# Substitutions in a minibinder against a DksA C4-type protein

The binder covers a helical face and an adjoining loop of a DksA C4-type domain-containing protein from Amycolatopsis. This surface mixes nonpolar side chains with arginines and glutamates, and the 93-residue minibinder lays its β-sheet across it.

Target sequence: MGNVIHAEPTDLLAVIRLRRGVVGECRRVSHLVPLPAEGPIPMQLTALCGEIILPSDAEVLNRIGGMPCEACLARQARREYRALR

Starting binder: GIYRGRIEINGVKYTVIITIDEKTDEIIEAIIIPDDGSEPRPILITAYLTDDGDTLIVVVVDGENVYIAWFYLDKKTGELILESERVIPPPNQ

Folding the sequences together gives this model.
């Protein structure tokens, strides 16, 4: 049973999309995924929206390409807003 | 460079001003200002430049809702041209 990775303010926020062929193109959105700044890549990646992504299925992007995951964007924005208040 | 655009959120018109570092394509500053001088509100604005450099995704938190806007980024004029907008309600919907 893997641990749930709680995103910390100092985590790196990666842009991750499933590789072509893993899902249909309408489901191939760019997710925001918190990753630890140091240490090994987890066995499972958990996007801010809750989507579980296997690293073998993942394509890492420098910036959002194509369609963004709106739930990830919304969750990140709400987290940032609460942290500022 | 400095880019300027307009967005309407919840009936209020805003000017959006985004500053992007010409060398790195990093977003230096994102500001949202009500056009009508209405009561100041706690609003958060964040922006993401897409990988092709042509679209700026602007995310605004205003109360319980998150607004996501896609702007075409006109590098010749410094204008942000609104192409689409979505409203994301609180997650327990």
């Amino acid at each position: 049973m893997g641990n749930v990775i709680h995103a910390e303010p100092t985590d790196l926020l990666a842009v991750i999309r499933l590789r072509r062929g893993v899902v249909g193109e309408c489901r191939r959105v760019s997710h925001l995924v918190p990753l630890p700044a140091e240490g090994p890549i987890p066995m499972q990646l958990t996007a801010l929206c809750g989507e579980i992504i296997l690293p073998s299925d993942a394509e890492v992007l420098n910036r959002i390409g194509g369609m963004p995951c709106e739930a990830c964007l919304a969750r990140q924005a709400r987290r940032e807003y609460r942290a500022l208040r | 460079g400095i880019y300027r655009g307009r967005i309407e959120i919840n009936g209020v018109k805003y000017t959006v001003i985004i500053t992007i570092d010409e060398k790195t394509d990093e977003i230096i500053e994102a500001i949202i200002i009500p056009d009508d001088g209405s009561e100041p509100r706690p609003i958060l604005i964040t922006a993401y430049l897409t990988d092709d450099g042509d679209t700026l995704i602007v995310v605004v938190v205003d109360g319980e809702n998150v607004y996501i806007a896609w702007f075409y980024l006109d590098k010749k004029t410094g204008e942000l041209i609104l192409e689409s907008e979505r409203v994301i309600p609180p997650p327990n919907q």

All structures and outcomes here are computed predictions, untested by experiment. Each variant is compared with the parent, the best design so far. Substitutions are always in the binder.

## D51R, V59L, E64K and I88M

Binder D51 meets the target's R63–G65 loop, V59 touches target L73, and E64 and I88 hydrogen-bond to target R78. Do these substitutions favour complex formation?

They are predicted to disfavour it strongly, leaving no reliable pose. Positive charges near the target's arginines may contribute.

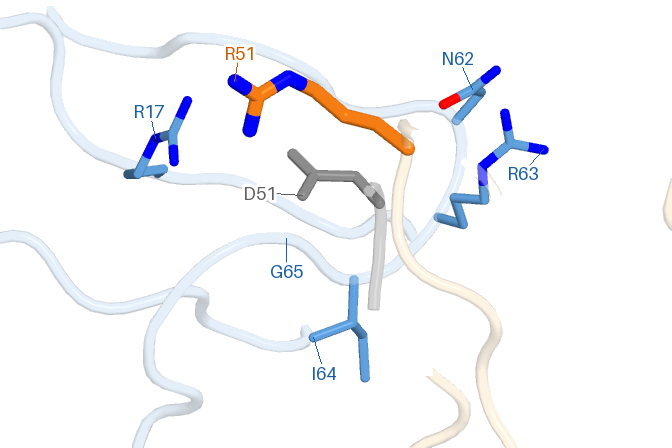
D51R near target R63, I64 and G65, with the old side chain gray, the new one orange and target residues blue. Throughout, dashed lines are the polar contacts of just the one model drawn; only those that persist from model to model count as bonds in the text.

## P42I, Y48W, V66A and R86K

On the target, binder P42 touches Y81, Y48 covers I64 and L73, V66 meets A74 and R78, and R86 pairs with E70. How does recognition respond?

Predicted recognition suffers greatly. With no dependable pose, the four effects cannot be separated.

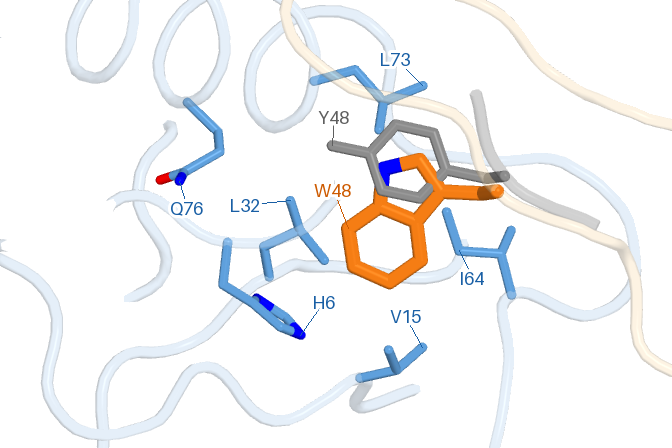
Y48W among target L32, I64, L73 and Q76.

## V66D and R86K

Binder V66 rests on target A74 and R78, while R86 forms a salt bridge with target E70. Is affinity expected to rise?

No, a large decrease is expected, and the binder's placement becomes uncertain. Burying aspartate against a nonpolar patch is a plausible cost.

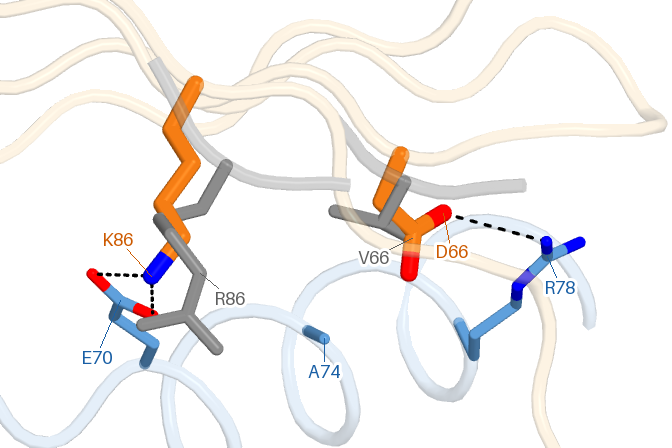
V66D and R86K beside target E70, A74 and R78.

## P42A and T50S

Binder P42 contacts target Y81, and T50 shares a backbone hydrogen bond with target R63. Do smaller residues help or hinder?

They hinder predicted binding. No clear pose emerges, so the contacts offer no explanation.

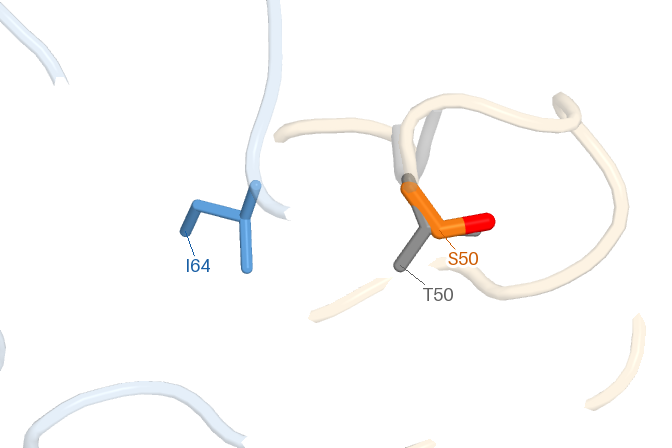
T50S laid onto the parent's pose, near target I64.

## D51N and R86N

Binder D51 lies against target R63, and R86 against target E70. What do two neutral amides do to binding?

The predicted effect is negative, with no settled pose. Both remove a charge complementary to the target, which may explain the loss.

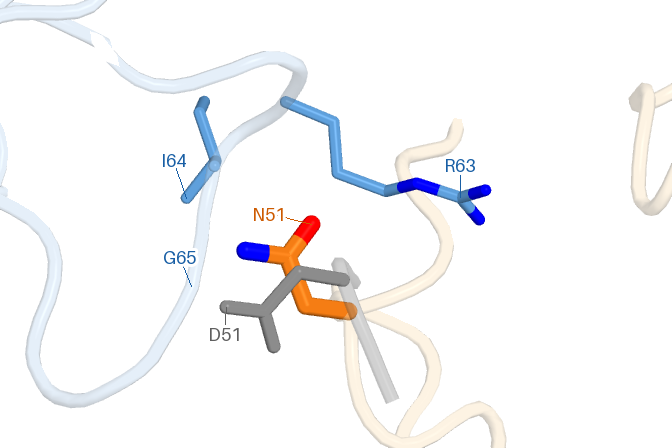
D51N beside target R63, I64 and G65.

## Y48R and I57M

Binder Y48 and I57 share target I64 and reach target L73 and P68, respectively. Is the complex favoured by replacing them?

It is strongly disfavoured in the prediction, and its geometry is unresolved. Arginine probably suits this hydrophobic patch less than an aromatic ring does.

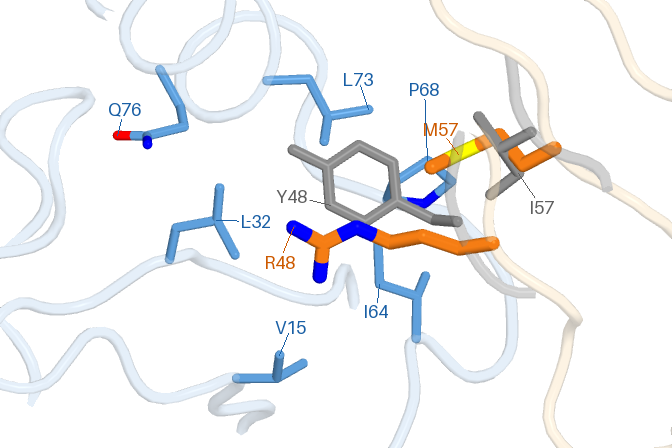
I57M and Y48R among target L32, I64, P68 and L73.

## L44I and R86M

Binder L44 lies across target E80, Y81 and L84, while R86 pairs with target E70. What happens to recognition?

Computed recognition suffers, without a trustworthy pose. Methionine cannot form the salt bridge, and isoleucine's branching may also fit less well.

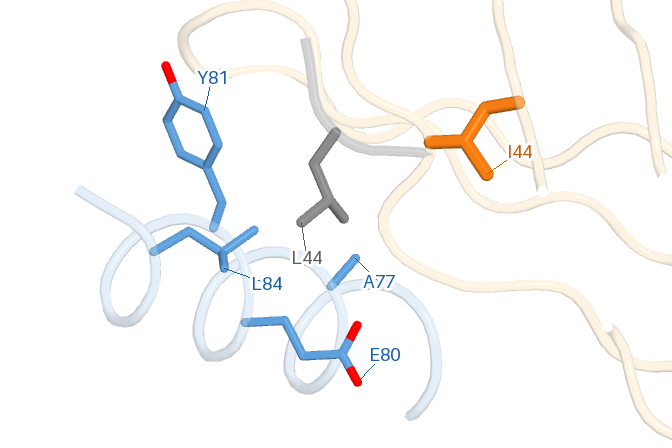
L44I laid onto the parent's pose, near target A77, E80, Y81 and L84.

## V61M and V66D

Both binder valines face the target helix, V61 at A77 and Y81, and V66 at A74 and R78. Should affinity increase?

No, a steep fall is expected, with no reliable placement. V66D features in a second large loss, which implicates it without isolating it.

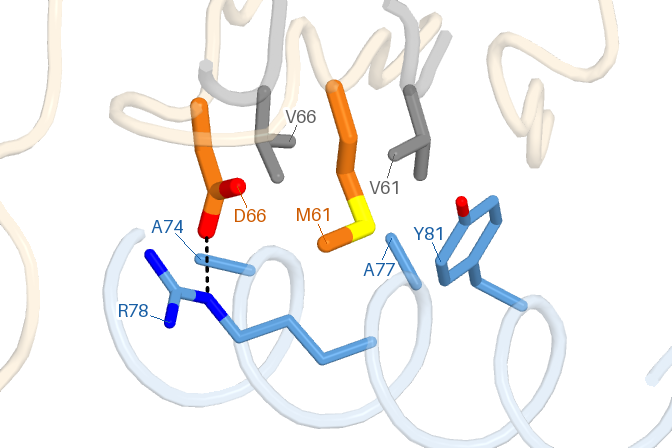
V61M and V66D facing target A74, A77, R78 and Y81.

## V61Y and R86N

Binder V61 touches target A77 and Y81, and R86 offsets the charge of target E70. Is this pair a help or a hindrance?

It is a predicted hindrance. Y61 adds contact with target R78, but N86 offers target E70 only a hydrogen bond. Binder L44 also loses target L84, and L49 loses target R63. These losses probably outweigh the gain.

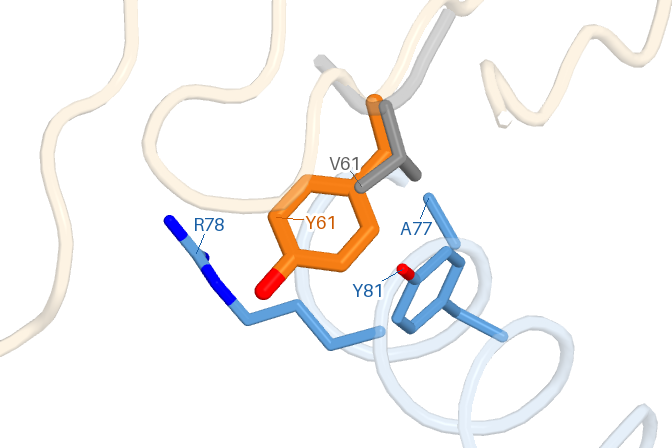
V61Y beside target A77, R78 and Y81.

## V66Q and I88H

Binder V66 and I88 both sit against target A74. What is the effect of polar replacements?

It is strongly negative for predicted binding, and no pose is dependable. Alanine's methyl group offers no hydrogen-bond partner, so polar side chains may shed water here without compensation.

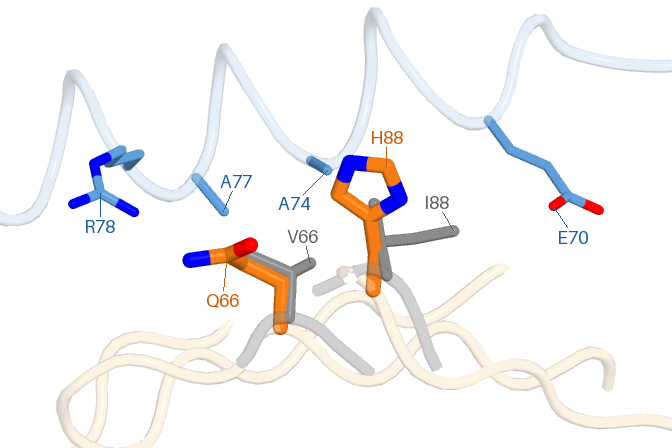
V66Q and I88H near target E70, A74, A77 and R78.

## L49D and P90K

Binder L49 leans on target R63 and shares a backbone hydrogen bond with it, while P90 grazes target R78. Do charges here favour association?

Modelled association is strongly disfavoured, leaving the arrangement uncertain. Lost leucine packing or repulsion between lysine and target R78 could contribute.

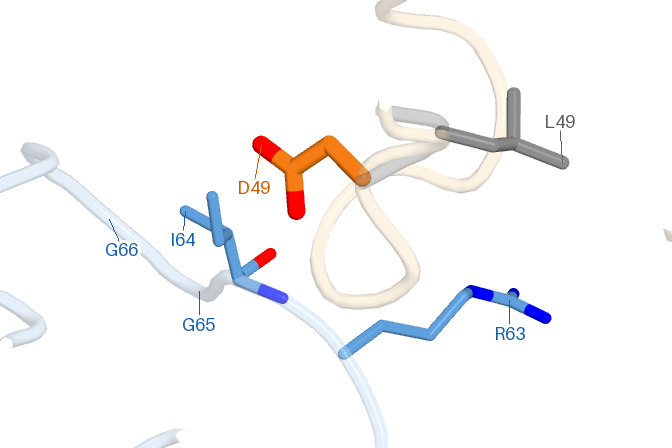
L49D laid onto the parent's pose, beside target R63 through G66.

## D51L and I68N

Binder D51 meets the target's R63–G65 loop, and I68 covers target E70 and L73. How is recognition affected?

It is predicted to suffer badly, with no clear pose. Both substitutions may be mismatched, removing an acid beside arginine and placing an amide against leucine.

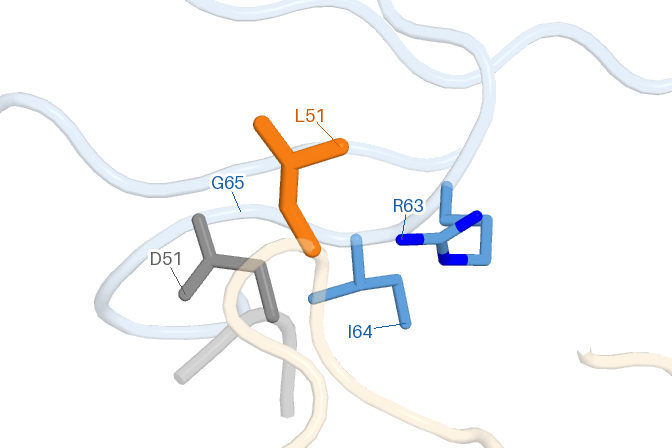
D51L beside target R63, I64 and G65.

## P42N and L44Y

Binder P42 touches target Y81, and L44 spans target E80, Y81 and L84. Is higher affinity expected?

Yes, an increase is expected, and this variant becomes the parent. Y44 keeps leucine's contacts and hydrogen-bonds to target E80, while V59 gains target A77. N42 only brushes target Y81. Tyrosine's combination of ring and hydroxyl is a plausible reason, though neither substitution is tested alone.

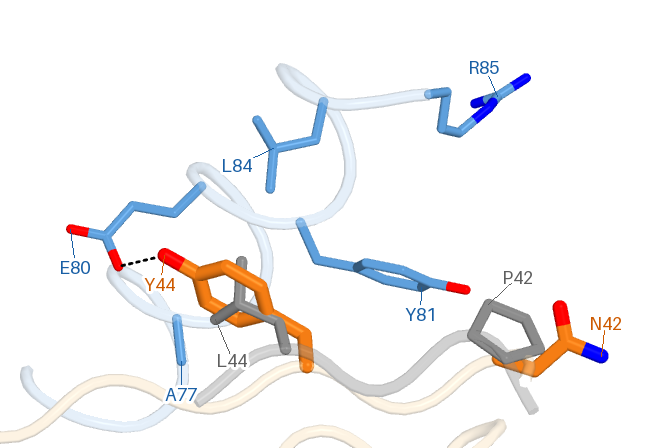
L44Y and P42N near target A77, E80, Y81 and L84.

## N42W, T50Y, D52Q and V66W

Binder N42 skims target Y81, T50 and D52 adjoin target R63, and V66 meets target A74 and R78. Does added bulk help or hinder?

It greatly hinders predicted binding. Crowding is possible, but there is no reliable pose to show where.

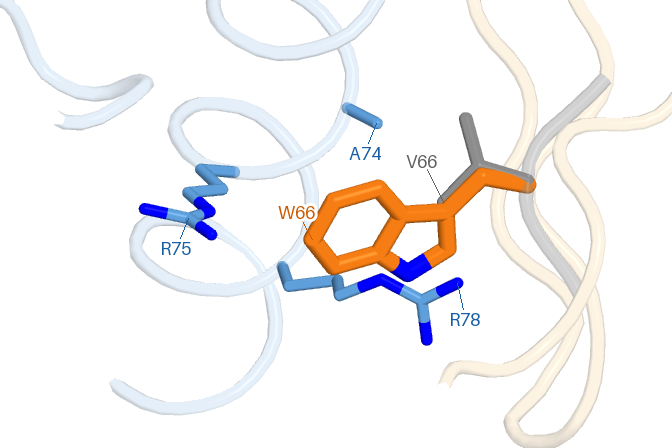
V66W laid onto the parent's pose, near target A74, R75 and R78.

## V16I and D51E

Binder V16 has no lasting target contact. D51 has backbone hydrogen bonds with target R63 and I64 and lies against target I64 and G65. What is the effect on binding?

The predicted effect is positive, and both substitutions carry forward. E51 keeps the hydrogen bonds but loses the packing, and I16 still lacks a steady target partner. The contacts do not explain the gain.

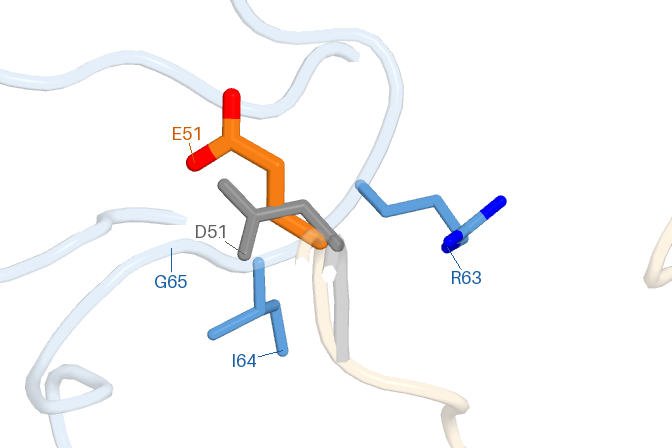
D51E beside target R63, I64 and G65.

## L49D and P90D

Binder L49 contacts target R63, and P90 lightly touches target R78. Do two acids favour the complex?

They are computed to disfavour it. D49 gains a salt bridge with target R63 and a backbone hydrogen bond with target I64. However, binder T50 and E51 lose their hydrogen bonds to target R63, and W70 loses target E70. The new charge pair apparently cannot repay that disruption.

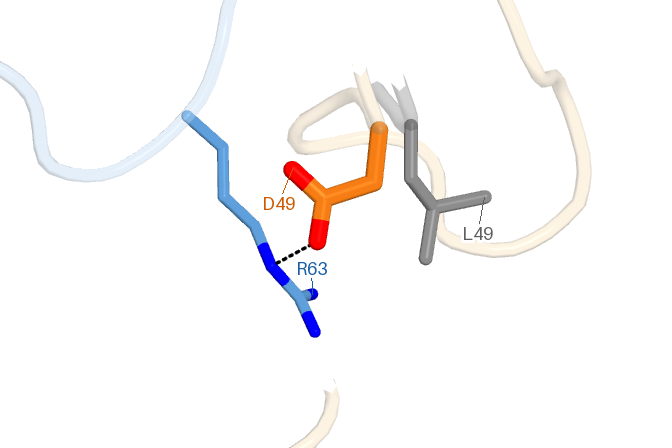
L49D beside target R63.

## Y44N and P89Q

Binder Y44 covers target E80, Y81 and L84, and P89 has a backbone hydrogen bond with target R78. How does recognition change?

Predicted recognition suffers greatly. N44 reaches only target Y81, and Q89 scarcely meets target R78. Binder T46 gains a hydrogen bond to target E80, probably too little to replace the lost contacts.

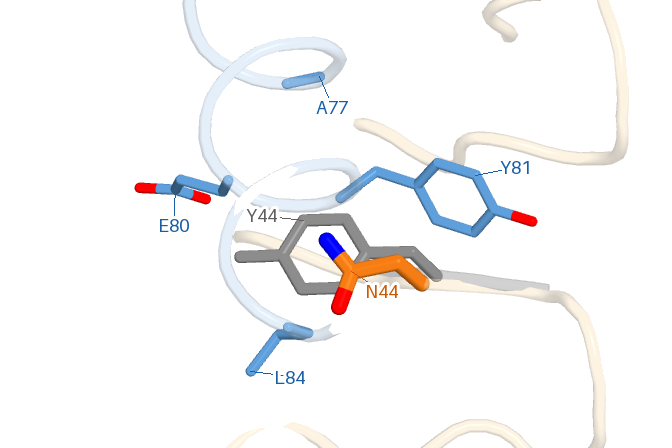
Y44N facing target A77, E80, Y81 and L84.

## Y44R and E51D

Binder Y44 hydrogen-bonds to target E80, and E51 to target R63 and I64. Is affinity likely to increase?

No, a large decrease is expected. D51 regains its loop packing and T46 bonds to target E80, but R44 touches only target Y81 and V59 loses target A77. Arginine forms no salt bridge with target E80, suggesting that nonpolar coverage matters more here than opposite charge.

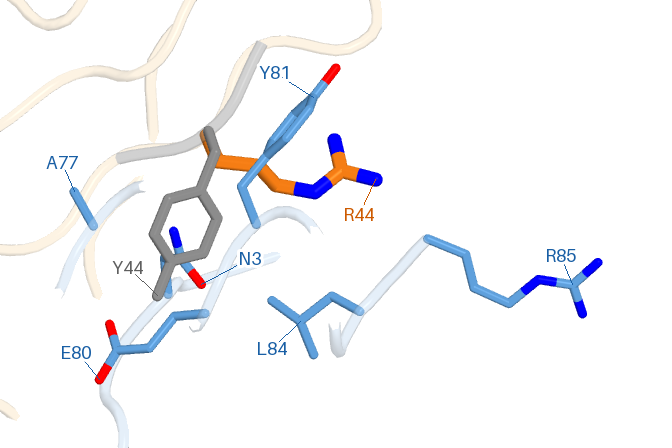
Y44R near target A77, E80, Y81 and L84.

## D54H, V61A, G63E and K75R

Binder V61 touches target A77 and Y81, while D54, G63 and K75 have no consistent target contact. Do these substitutions help or hinder?

They help predicted binding, and all four are kept. A61 retains target A77, which binder Y44 and V66 now also reach, and E63 rests against and hydrogen-bonds to target Y81. Binder N42, Y44 and L49 lose hydrogen bonds to target Y81, E80 and R63, respectively. Alanine may let the helix settle closer, but no single substitution can be credited.

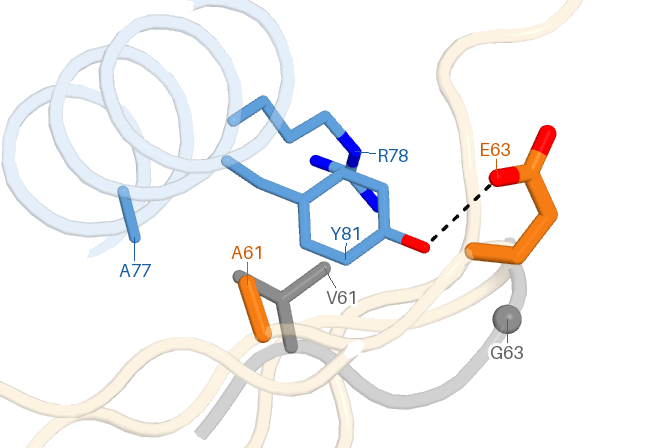
V61A and G63E beside target A77, R78 and Y81.

## The final design

The last variant is the best overall, with far better predicted binding than the start. It carries V16I, P42N, L44Y, D51E, D54H, V61A, G63E and K75R.

Final binder: GIYRGRIEINGVKYTIIITIDEKTDEIIEAIIIPDDGSEPRNIYITAYLTEDGHTLIVVVADEENVYIAWFYLDRKTGELILESERVIPPPNQ

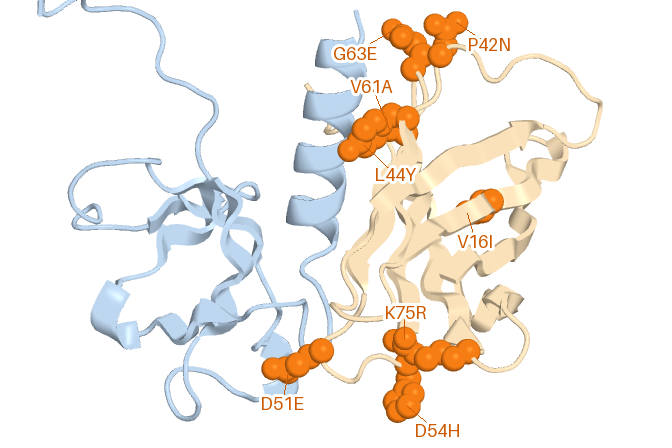
The final complex, with the target pale blue, the binder pale orange and side chains that differ from the start as orange spheres.

## What this target wants from a binder

The predictions favour a largely nonpolar sheet face, with binder Y48, I57, V59, I68 and W70 covering target I64, P68 and L73, and binder V66 and I88 covering target A74. Farther along the helix, they favour tyrosine at binder position 44, spanning target A77, E80, Y81 and L84, alongside a small residue at binder 61 and glutamate at binder 63.

At the edges, they favour backbone hydrogen bonds from binder 50 and 51 to the target loop and from binder 88 and 89 to target R78. An acid at binder 51, glutamate in the best design, and salt bridges from binder D25 to target R63 and binder R86 to target E70 complete the interface.

Because substitutions always come in groups, each preference is an inference. The predictions argue against replacing binder V66 or R86, putting aspartate at binder 49 or asparagine or arginine at binder 44, and introducing strongly polar side chains into the nonpolar centre.